The starting design was a 125-residue nanobody modelled against a YbgC/FadM family acyl-CoA thioesterase from Campylobacterota. All structures and binding effects described here were computed, and none was measured.

Target sequence: MKIKIYYEDTDAGGVVYHTNYLKYCERARSELFFSRGLMPLGEDGSGFVVRSLKCDFLTPARLGDVLEVTTEISDTKRVSIRLKQSIYRCDIKIFEMDITLVFVKNSKPSKIPQKFLKIFDTL

Starting nanobody: QVQLQESGGGTVQPGGSLKLSCSAAPEPGFEIRFMGWFRQAPGQEREFVAGIVFWNGKTYYADSVKGRFTISRDNAMNAVYLQMNSVKAEDTAVYYCAAYALDLRDRLLQASTYWGQGTQVTVSS

Co-folded model of the target and the binder:
Amino acid sequence: MKIKIYYEDTDAGGVVYHTNYLKYCERARSELFFSRGLMPLGEDGSGFVVRSLKCDFLTPARLGDVLEVTTEISDTKRVSIRLKQSIYRCDIKIFEMDITLVFVKNSKPSKIPQKFLKIFDTL
Amino acid sequence: QVQLQESGGGTVQPGGSLKLSCSAAPEPGFEIRFMGWFRQAPGQEREFVAGIVFWNGKTYYADSVKGRFTISRDNAMNAVYLQMNSVKAEDTAVYYCAAYALDLRDRLLQASTYWGQGTQVTVSS
């Protein structure tokens, strides 16, 4: 997934505000559903929640940069999935994150529906 | 939180047209990523109808409504519209607006889904 950096992505110093990298990673996750004509929402309005994340900000991005967001499966469990998401400028990694998602229904962990598991199988 | 208000439901003849509206009122710090329409007929599960992705404007449709329904967005008002053309008896349902939004103040950037109360569409001869 490619993202071009505009003025609105940067702080007053001209670098991308650090929380925006998490937003770019979220776009990459959501797009896995949308690009396949699916929604991240379950049949009853259930969906994924973030349980935890650990990230490293390696090098700042700036106005006009073109970033590449990559997503890999680290682990799949009955009610949770772990992803490794990385952001590159050209061939240089500028950000990386390990993230754990839990599928919830009525605010409780629930089995990930097969249609969502199939989306992650194509990573 | 995001508050959603649907309007525009009603009775329409087969082959007719109807336009649904949904306005969103996100609280400060909430960013809408996606809005869409779902529907539920009596004795059926709620099904996706159409949606629009906010960061790129891309639209998605269920196969059953492609070519007949159009979703659109008013950027200035946080509103989405569903233009329903060439309606069929099978389109009779309660139509729900949904919004998928991030809480930007949350340390994990949690997303949640918010639902409207629903608006009835009835296609009758």

Residues are numbered sequentially along each chain, without an antibody numbering scheme. The binder's CDR1 and CDR2 loops lay along a target helix that presented charged Lys23, Glu26, Arg27 and Glu31, followed by nonpolar Phe34. CDR3 met the same helix around Leu22 and Lys23, and also reached a target strand at Val50 and Leu53. CDR1, CDR3 and the framework shared the target loop from Met39 to Leu41.

## Round 1: position 34

Glutamine in place of the binder's Phe34 weakened predicted binding. The CDR1 ring had rested against the target's Phe34 and Met39, whereas glutamine kept only the Phe34 contact. A flexible polar amide was probably a poor substitute for a broad ring on this nonpolar patch. The starting design remained the reference, the best design so far.

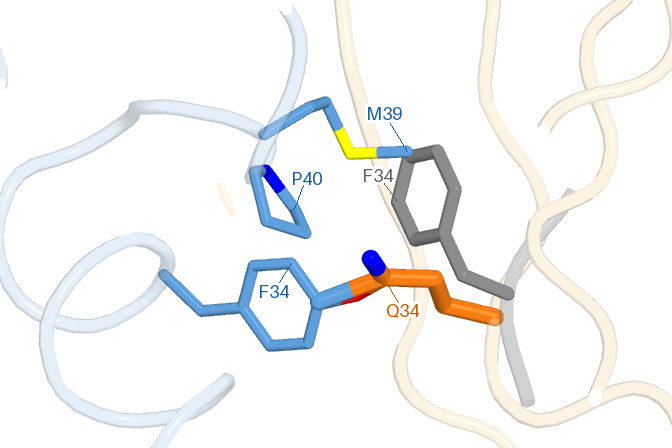
Glutamine (new side chain, orange) in place of binder Phe34 (old side chain, gray), with target Phe34, Met39 and Pro40 in blue. These views use one predicted model apiece and draw its polar contacts as dashes; the text follows the consensus of the predictions, so the two can differ.

## Round 2: position 109

With aspartate in place of Leu109, the nanobody was predicted to be a far inferior binder. This CDR3 leucine had lain against target Leu22 and Lys23, and the variant could not be placed reliably on the target. A nearby lysine might seem to invite an acid, but its long hydrocarbon stem also offers nonpolar surface, which leucine probably used.

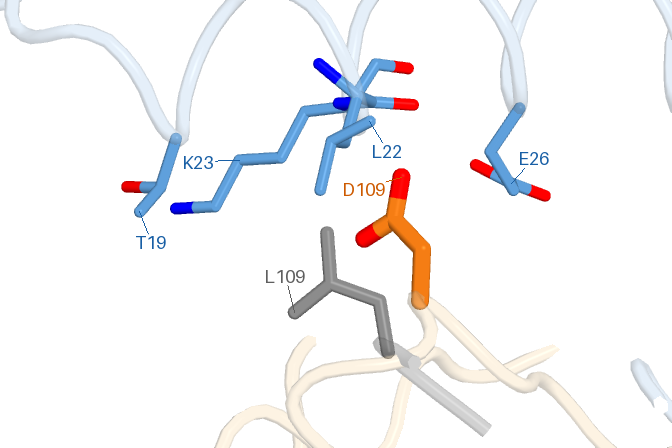
Aspartate in place of Leu109, with target Thr19, Leu22, Lys23 and Glu26.

## Round 3: position 108

For tyrosine in place of Leu108, computed affinity held about steady. The new CDR3 ring kept leucine's contacts with target Val50 and Leu53 and added Ser52. The strand apparently had room for a larger side chain without rewarding it, and the edit was not kept.

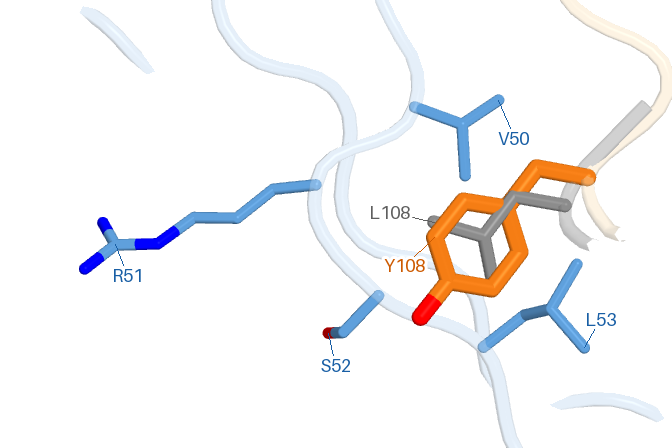
Tyrosine in place of Leu108, beside the target strand from Val50 to Leu53.

## Round 4: positions 31, 53, 55 and 108

The binder received aspartate in place of Glu31, tyrosine in place of Val53, glutamate in place of Trp55 and tyrosine in place of Leu108. The predicted effect was unfavorable.

Asp31 preserved the salt bridge to target Lys23, while in CDR2 Tyr53 reached target Arg27 and Glu55 formed a salt bridge with it. Binder Arg33, however, lost its hydrogen bond to the Lys23 backbone. Tyr108 had been neutral alone, so suspicion fell on the other edits, though on none individually.

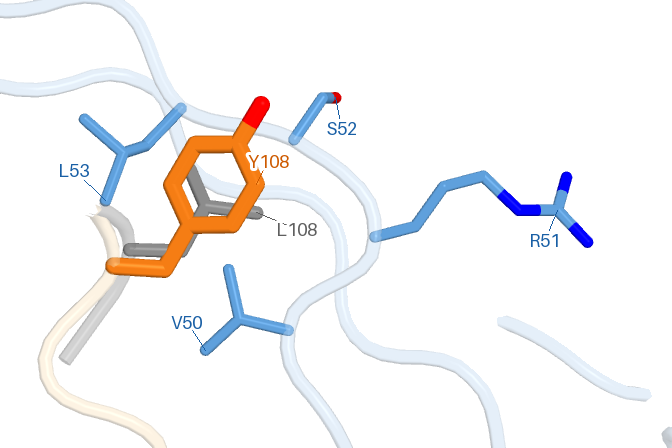
Tyrosine in place of Leu108, one of the combined edits, with target Val50 to Leu53.

## Round 5: position 108

Were the binder to take proline in place of Leu108, the expected result would be a large loss of binding. Leucine had covered target Val50 and Leu53, but this variant had no dependable binding geometry. Since tyrosine was tolerated, proline may have failed by restricting the CDR3 backbone or by offering too little reach.

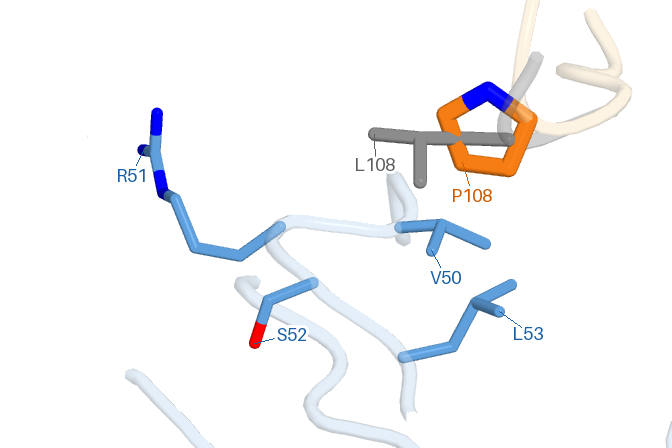
Proline in place of Leu108, with target Val50, Arg51, Ser52 and Leu53.

## Round 6: position 34

Histidine in place of the binder's Phe34 seemed to hurt modelled binding. It still touched target Phe34 and Met39, and binder Trp55 gained contact with target Glu31, so the contacts alone did not explain the decline. Taken with glutamine, the result suggested that this patch preferred a larger, less polar ring.

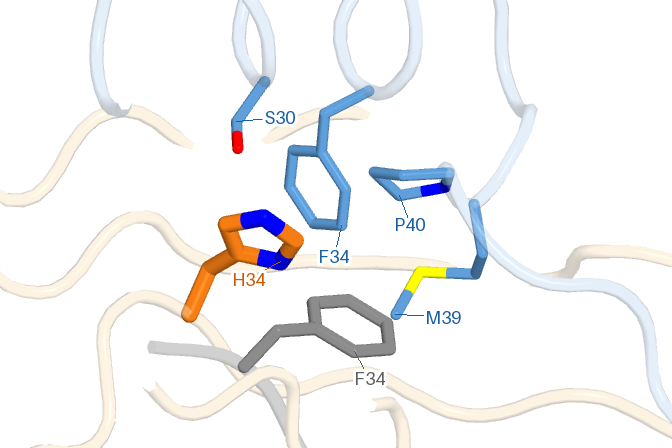
Histidine in place of binder Phe34, with target Ser30, Phe34, Met39 and Pro40.

## Round 7: position 104

Alanine in place of Leu104 weakened predicted binding. The CDR3 leucine had leaned on target Lys23, which alanine scarcely reached. Binder Arg33 also lost its hydrogen bond to that residue's backbone, and binder Gln110 shifted its packing from target Val50 to Val49. The longer side chain may have helped seat the surrounding loops.

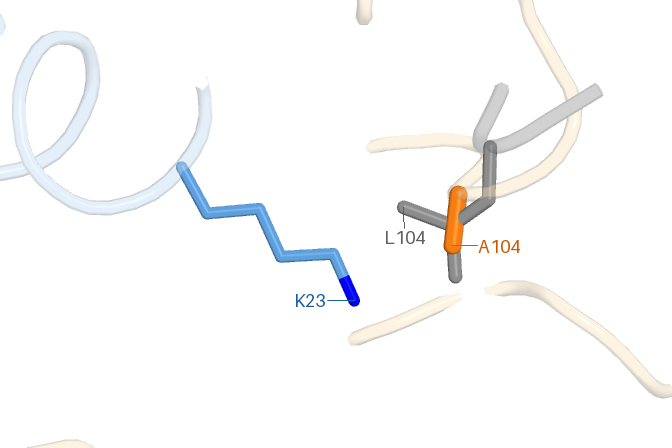
Alanine in place of Leu104, beside target Lys23.

## Round 8: position 109

With alanine in place of Leu109, the design was computed to be a much poorer binder. No trustworthy complex emerged once the leucine facing target Leu22 and Lys23 was cut back to a methyl group. Because alanine carries no charge, losing nonpolar bulk appeared sufficient to do the damage.

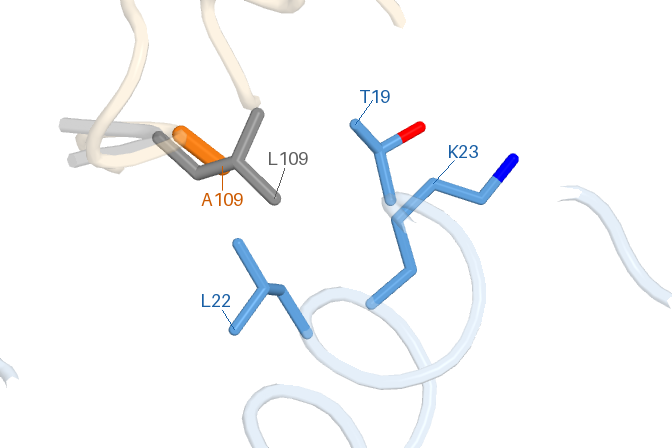
Alanine in place of Leu109, with target Thr19, Leu22 and Lys23.

## Round 9: position 109

For lysine in place of Leu109, predicted affinity declined steeply. Again the binder's placement was uncertain. Lysine has length, but lacks leucine's branched nonpolar tip and would bring a positive charge toward target Lys23. Acidic, small and basic replacements had all fared badly, pointing to a need for hydrophobic fit beside target Leu22.

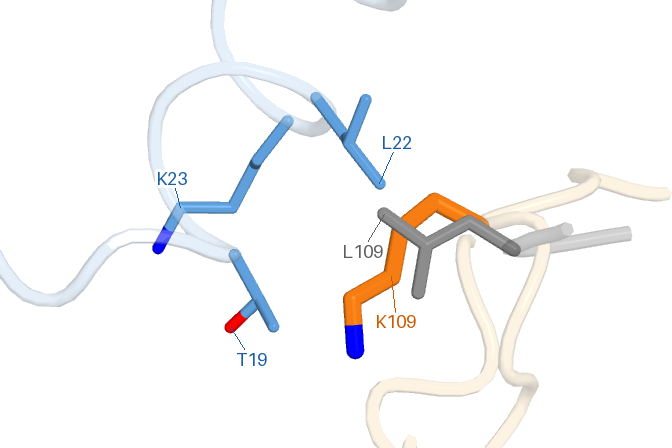
Lysine in place of Leu109, with target Thr19, Leu22 and Lys23.

## Round 10: position 34

Tyrosine in place of the binder's Phe34 had a favorable effect on predicted binding, and this variant became the reference. The ring retained both target partners, Phe34 and Met39. Nearby, binder Tyr60 settled against target Glu31, while binder Val53 drew away from target Phe34.

Unlike glutamine and histidine, tyrosine preserved the six-membered aromatic ring, which probably suited the patch. No hydrogen bond appeared for its hydroxyl, so its advantage over phenylalanine remained unclear.

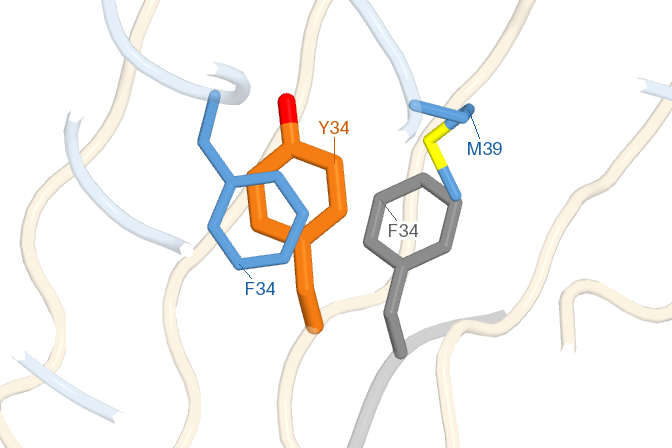
Tyrosine in place of binder Phe34, with target Phe34 and Met39.

## Round 11: positions 33, 60, 102 and 109

Were the binder to take leucine in place of Arg33, phenylalanine in place of Tyr60, isoleucine in place of Leu102 and glutamate in place of Leu109, a large loss of binding would be expected. The variant found no reliable position on the target.

The edits removed the groups that had formed a salt bridge to target Glu26 and a hydrogen bond to target Glu31, and reshaped another side chain touching Glu26. Earlier rounds made the loss of Leu109 a likely contributor, although glutamate there was not tested alone.

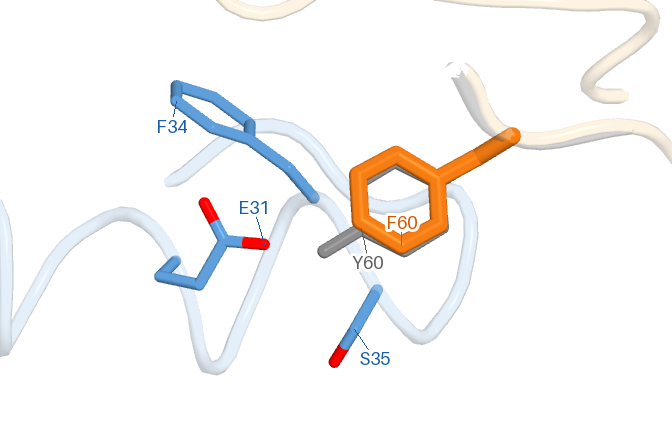
Phenylalanine in place of Tyr60, with the variant laid onto the reference pose beside target Glu31, Phe34 and Ser35.

## Round 12: positions 34, 110, 111 and 113

Phenylalanine in place of Tyr34, asparagine in place of Gln110, proline in place of Ala111 and valine in place of Thr113 together seemed to hurt computed binding.

In CDR3, Asn110 kept the hydrogen bond to the target's Val50 backbone, and Pro111 stayed peripheral. Val113, lacking threonine's hydroxyl, lost the bond to the target's Leu41 backbone. Binder Trp115 left target Glu43, while binder Tyr100 gained a hydrogen bond to target Glu26. Undoing Tyr34 and losing the backbone bond were both plausible costs, but could not be separated.

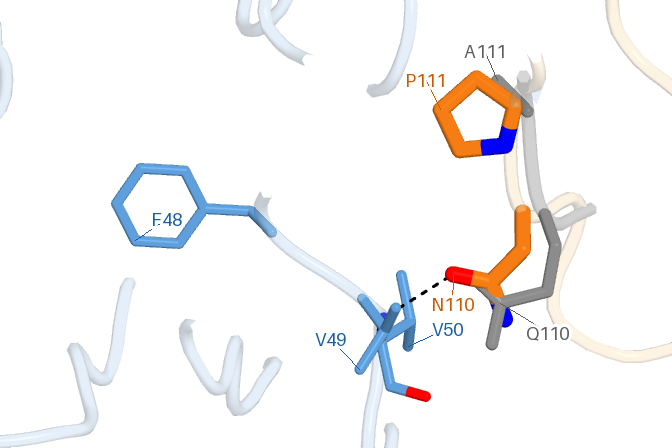
Asparagine in place of Gln110 and proline in place of Ala111, with target Phe48, Val49 and Val50.

## Round 13: position 53

Leucine in place of Val53 strengthened predicted binding and joined Tyr34 in the reference. This CDR2 valine had only grazed target Glu31 and Phe34, whereas leucine rested against both. Its extra carbon probably closed a gap over the helix. Binder Tyr100 also gained a hydrogen bond to target Glu26, although binder Tyr60 lost its packing against target Glu31.

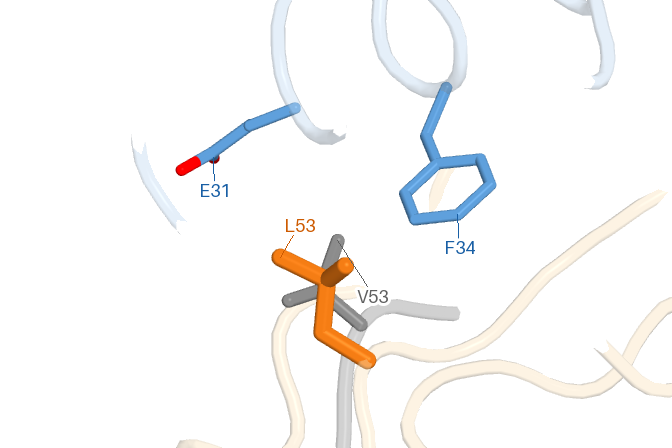
Leucine in place of Val53, with target Glu31 and Phe34.

## Round 14: positions 33, 107, 111 and 112

With glutamate in place of Arg33, isoleucine in place of Arg107, glycine in place of Ala111 and arginine in place of Ser112, the design was predicted to be a superior binder. All four edits entered the reference.

Arg33 in CDR1 had bonded to target Glu26 and the Lys23 backbone, but sat close to the like charge of target Arg27. Glu33 gave up those bonds for a salt bridge to Arg27, which binder Glu31 now also engaged. Binder Trp55 reached target Ile3, while the three edited CDR3 residues only brushed target Leu22 or Leu41. Better charge matching was a reasonable explanation, though no variant isolated it.

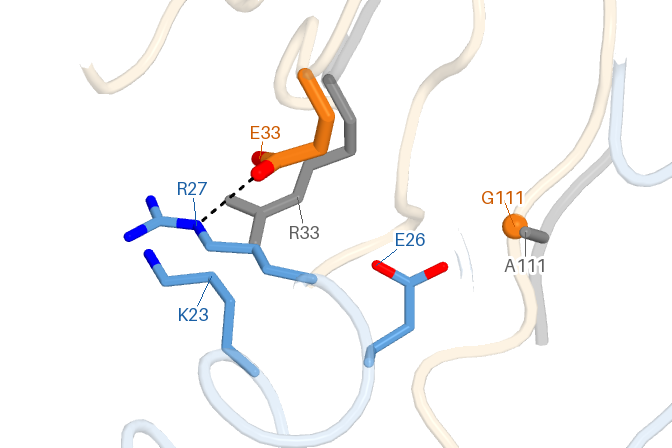
Glutamate in place of Arg33 and glycine in place of Ala111, with target Lys23, Glu26 and Arg27.

## Round 15: position 98

For tyrosine in place of Ala98, computed affinity fell sharply. Alanine, at the base of CDR3, had hardly reached target Met39, and tyrosine engaged both Met39 and Leu41. Yet binder Tyr100 lost its hydrogen bond to target Glu26 and its packing against Glu26 and Ser30. The added bulk apparently displaced a more valuable neighbor.

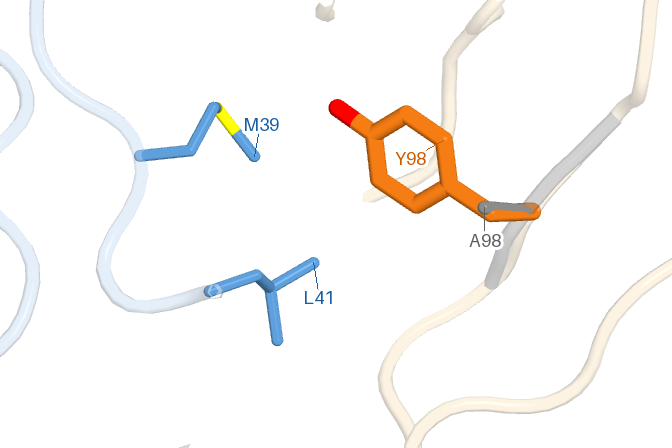
Tyrosine in place of Ala98, with the old binder laid onto the new pose beside target Met39 and Leu41.

## Round 16: positions 34, 53, 112 and 113

The binder received phenylalanine in place of Tyr34, alanine in place of Leu53, tyrosine in place of Arg112 and aspartate in place of Thr113. The predicted effect was strongly unfavorable.

Ala53 lost leucine's contacts with target Glu31 and Phe34. Tyr112 stayed marginal, and Asp113 kept the hydrogen bond to the target's Leu41 backbone. Binder Trp55 and Leu102 also parted from target Ile3 and Lys23, respectively. Surrendering the earlier gains at positions 34 and 53 probably contributed, in unknown shares.

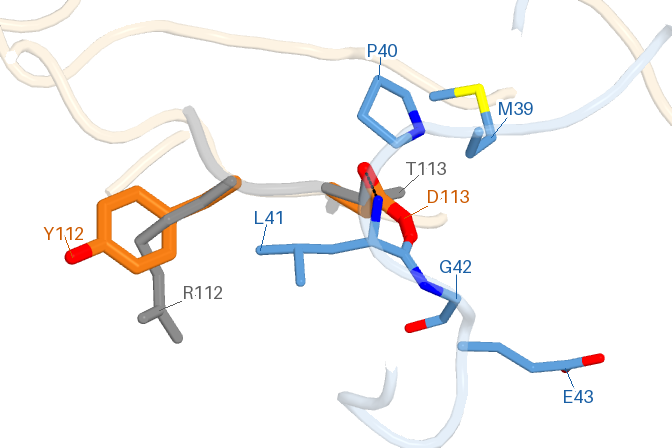
Aspartate in place of Thr113 and tyrosine in place of Arg112, with the target loop from Met39 to Glu43.

## The final design

The reference from round 14 was the best overall, with far better predicted binding than the start and a confidently modelled interface. Its new residues were Glu33, Tyr34, Leu53, Ile107, Gly111 and Arg112.

Final nanobody: QVQLQESGGGTVQPGGSLKLSCSAAPEPGFEIEYMGWFRQAPGQEREFVAGILFWNGKTYYADSVKGRFTISRDNAMNAVYLQMNSVKAEDTAVYYCAAYALDLRDILLQGRTYWGQGTQVTVSS

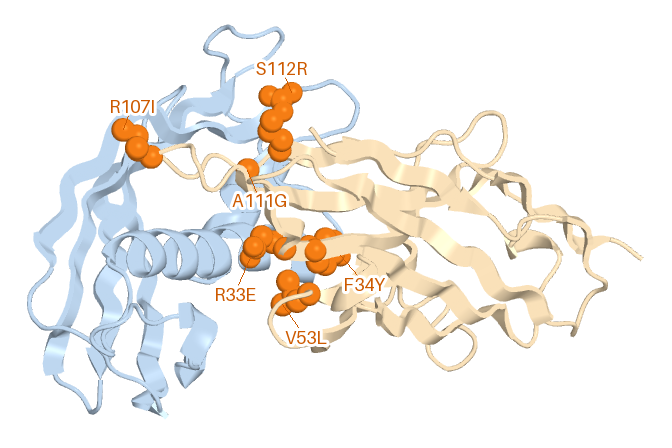
The whole final complex, with the target pale blue, the binder pale orange and side chains that differ from the start as orange spheres.

The predictions favored a binder that covered the target's nonpolar surfaces with well-sized side chains. That meant leucine at 109 against target Leu22 and Lys23, tyrosine at 34 against target Phe34 and Met39, and leucine at 53 over target Glu31 and Phe34. Binder position 108 accepted leucine or tyrosine, and position 104 preferred leucine to alanine.

Around these, the favored design set acids at 31 and 33 opposite the target's basic Lys23 and Arg27 patch. Its Tyr60 and Tyr100 donated hydrogen bonds to target Glu31 and Glu26, and its Gln110 and Thr113 bonded to the target backbone. These polar preferences were less certain, since none was tested by a single edit at its position.

The predictions argued against small or charged residues at binder position 109, proline at 108, glutamine or histidine at 34, and a bulky ring at 98, where new contacts came at the expense of existing ones.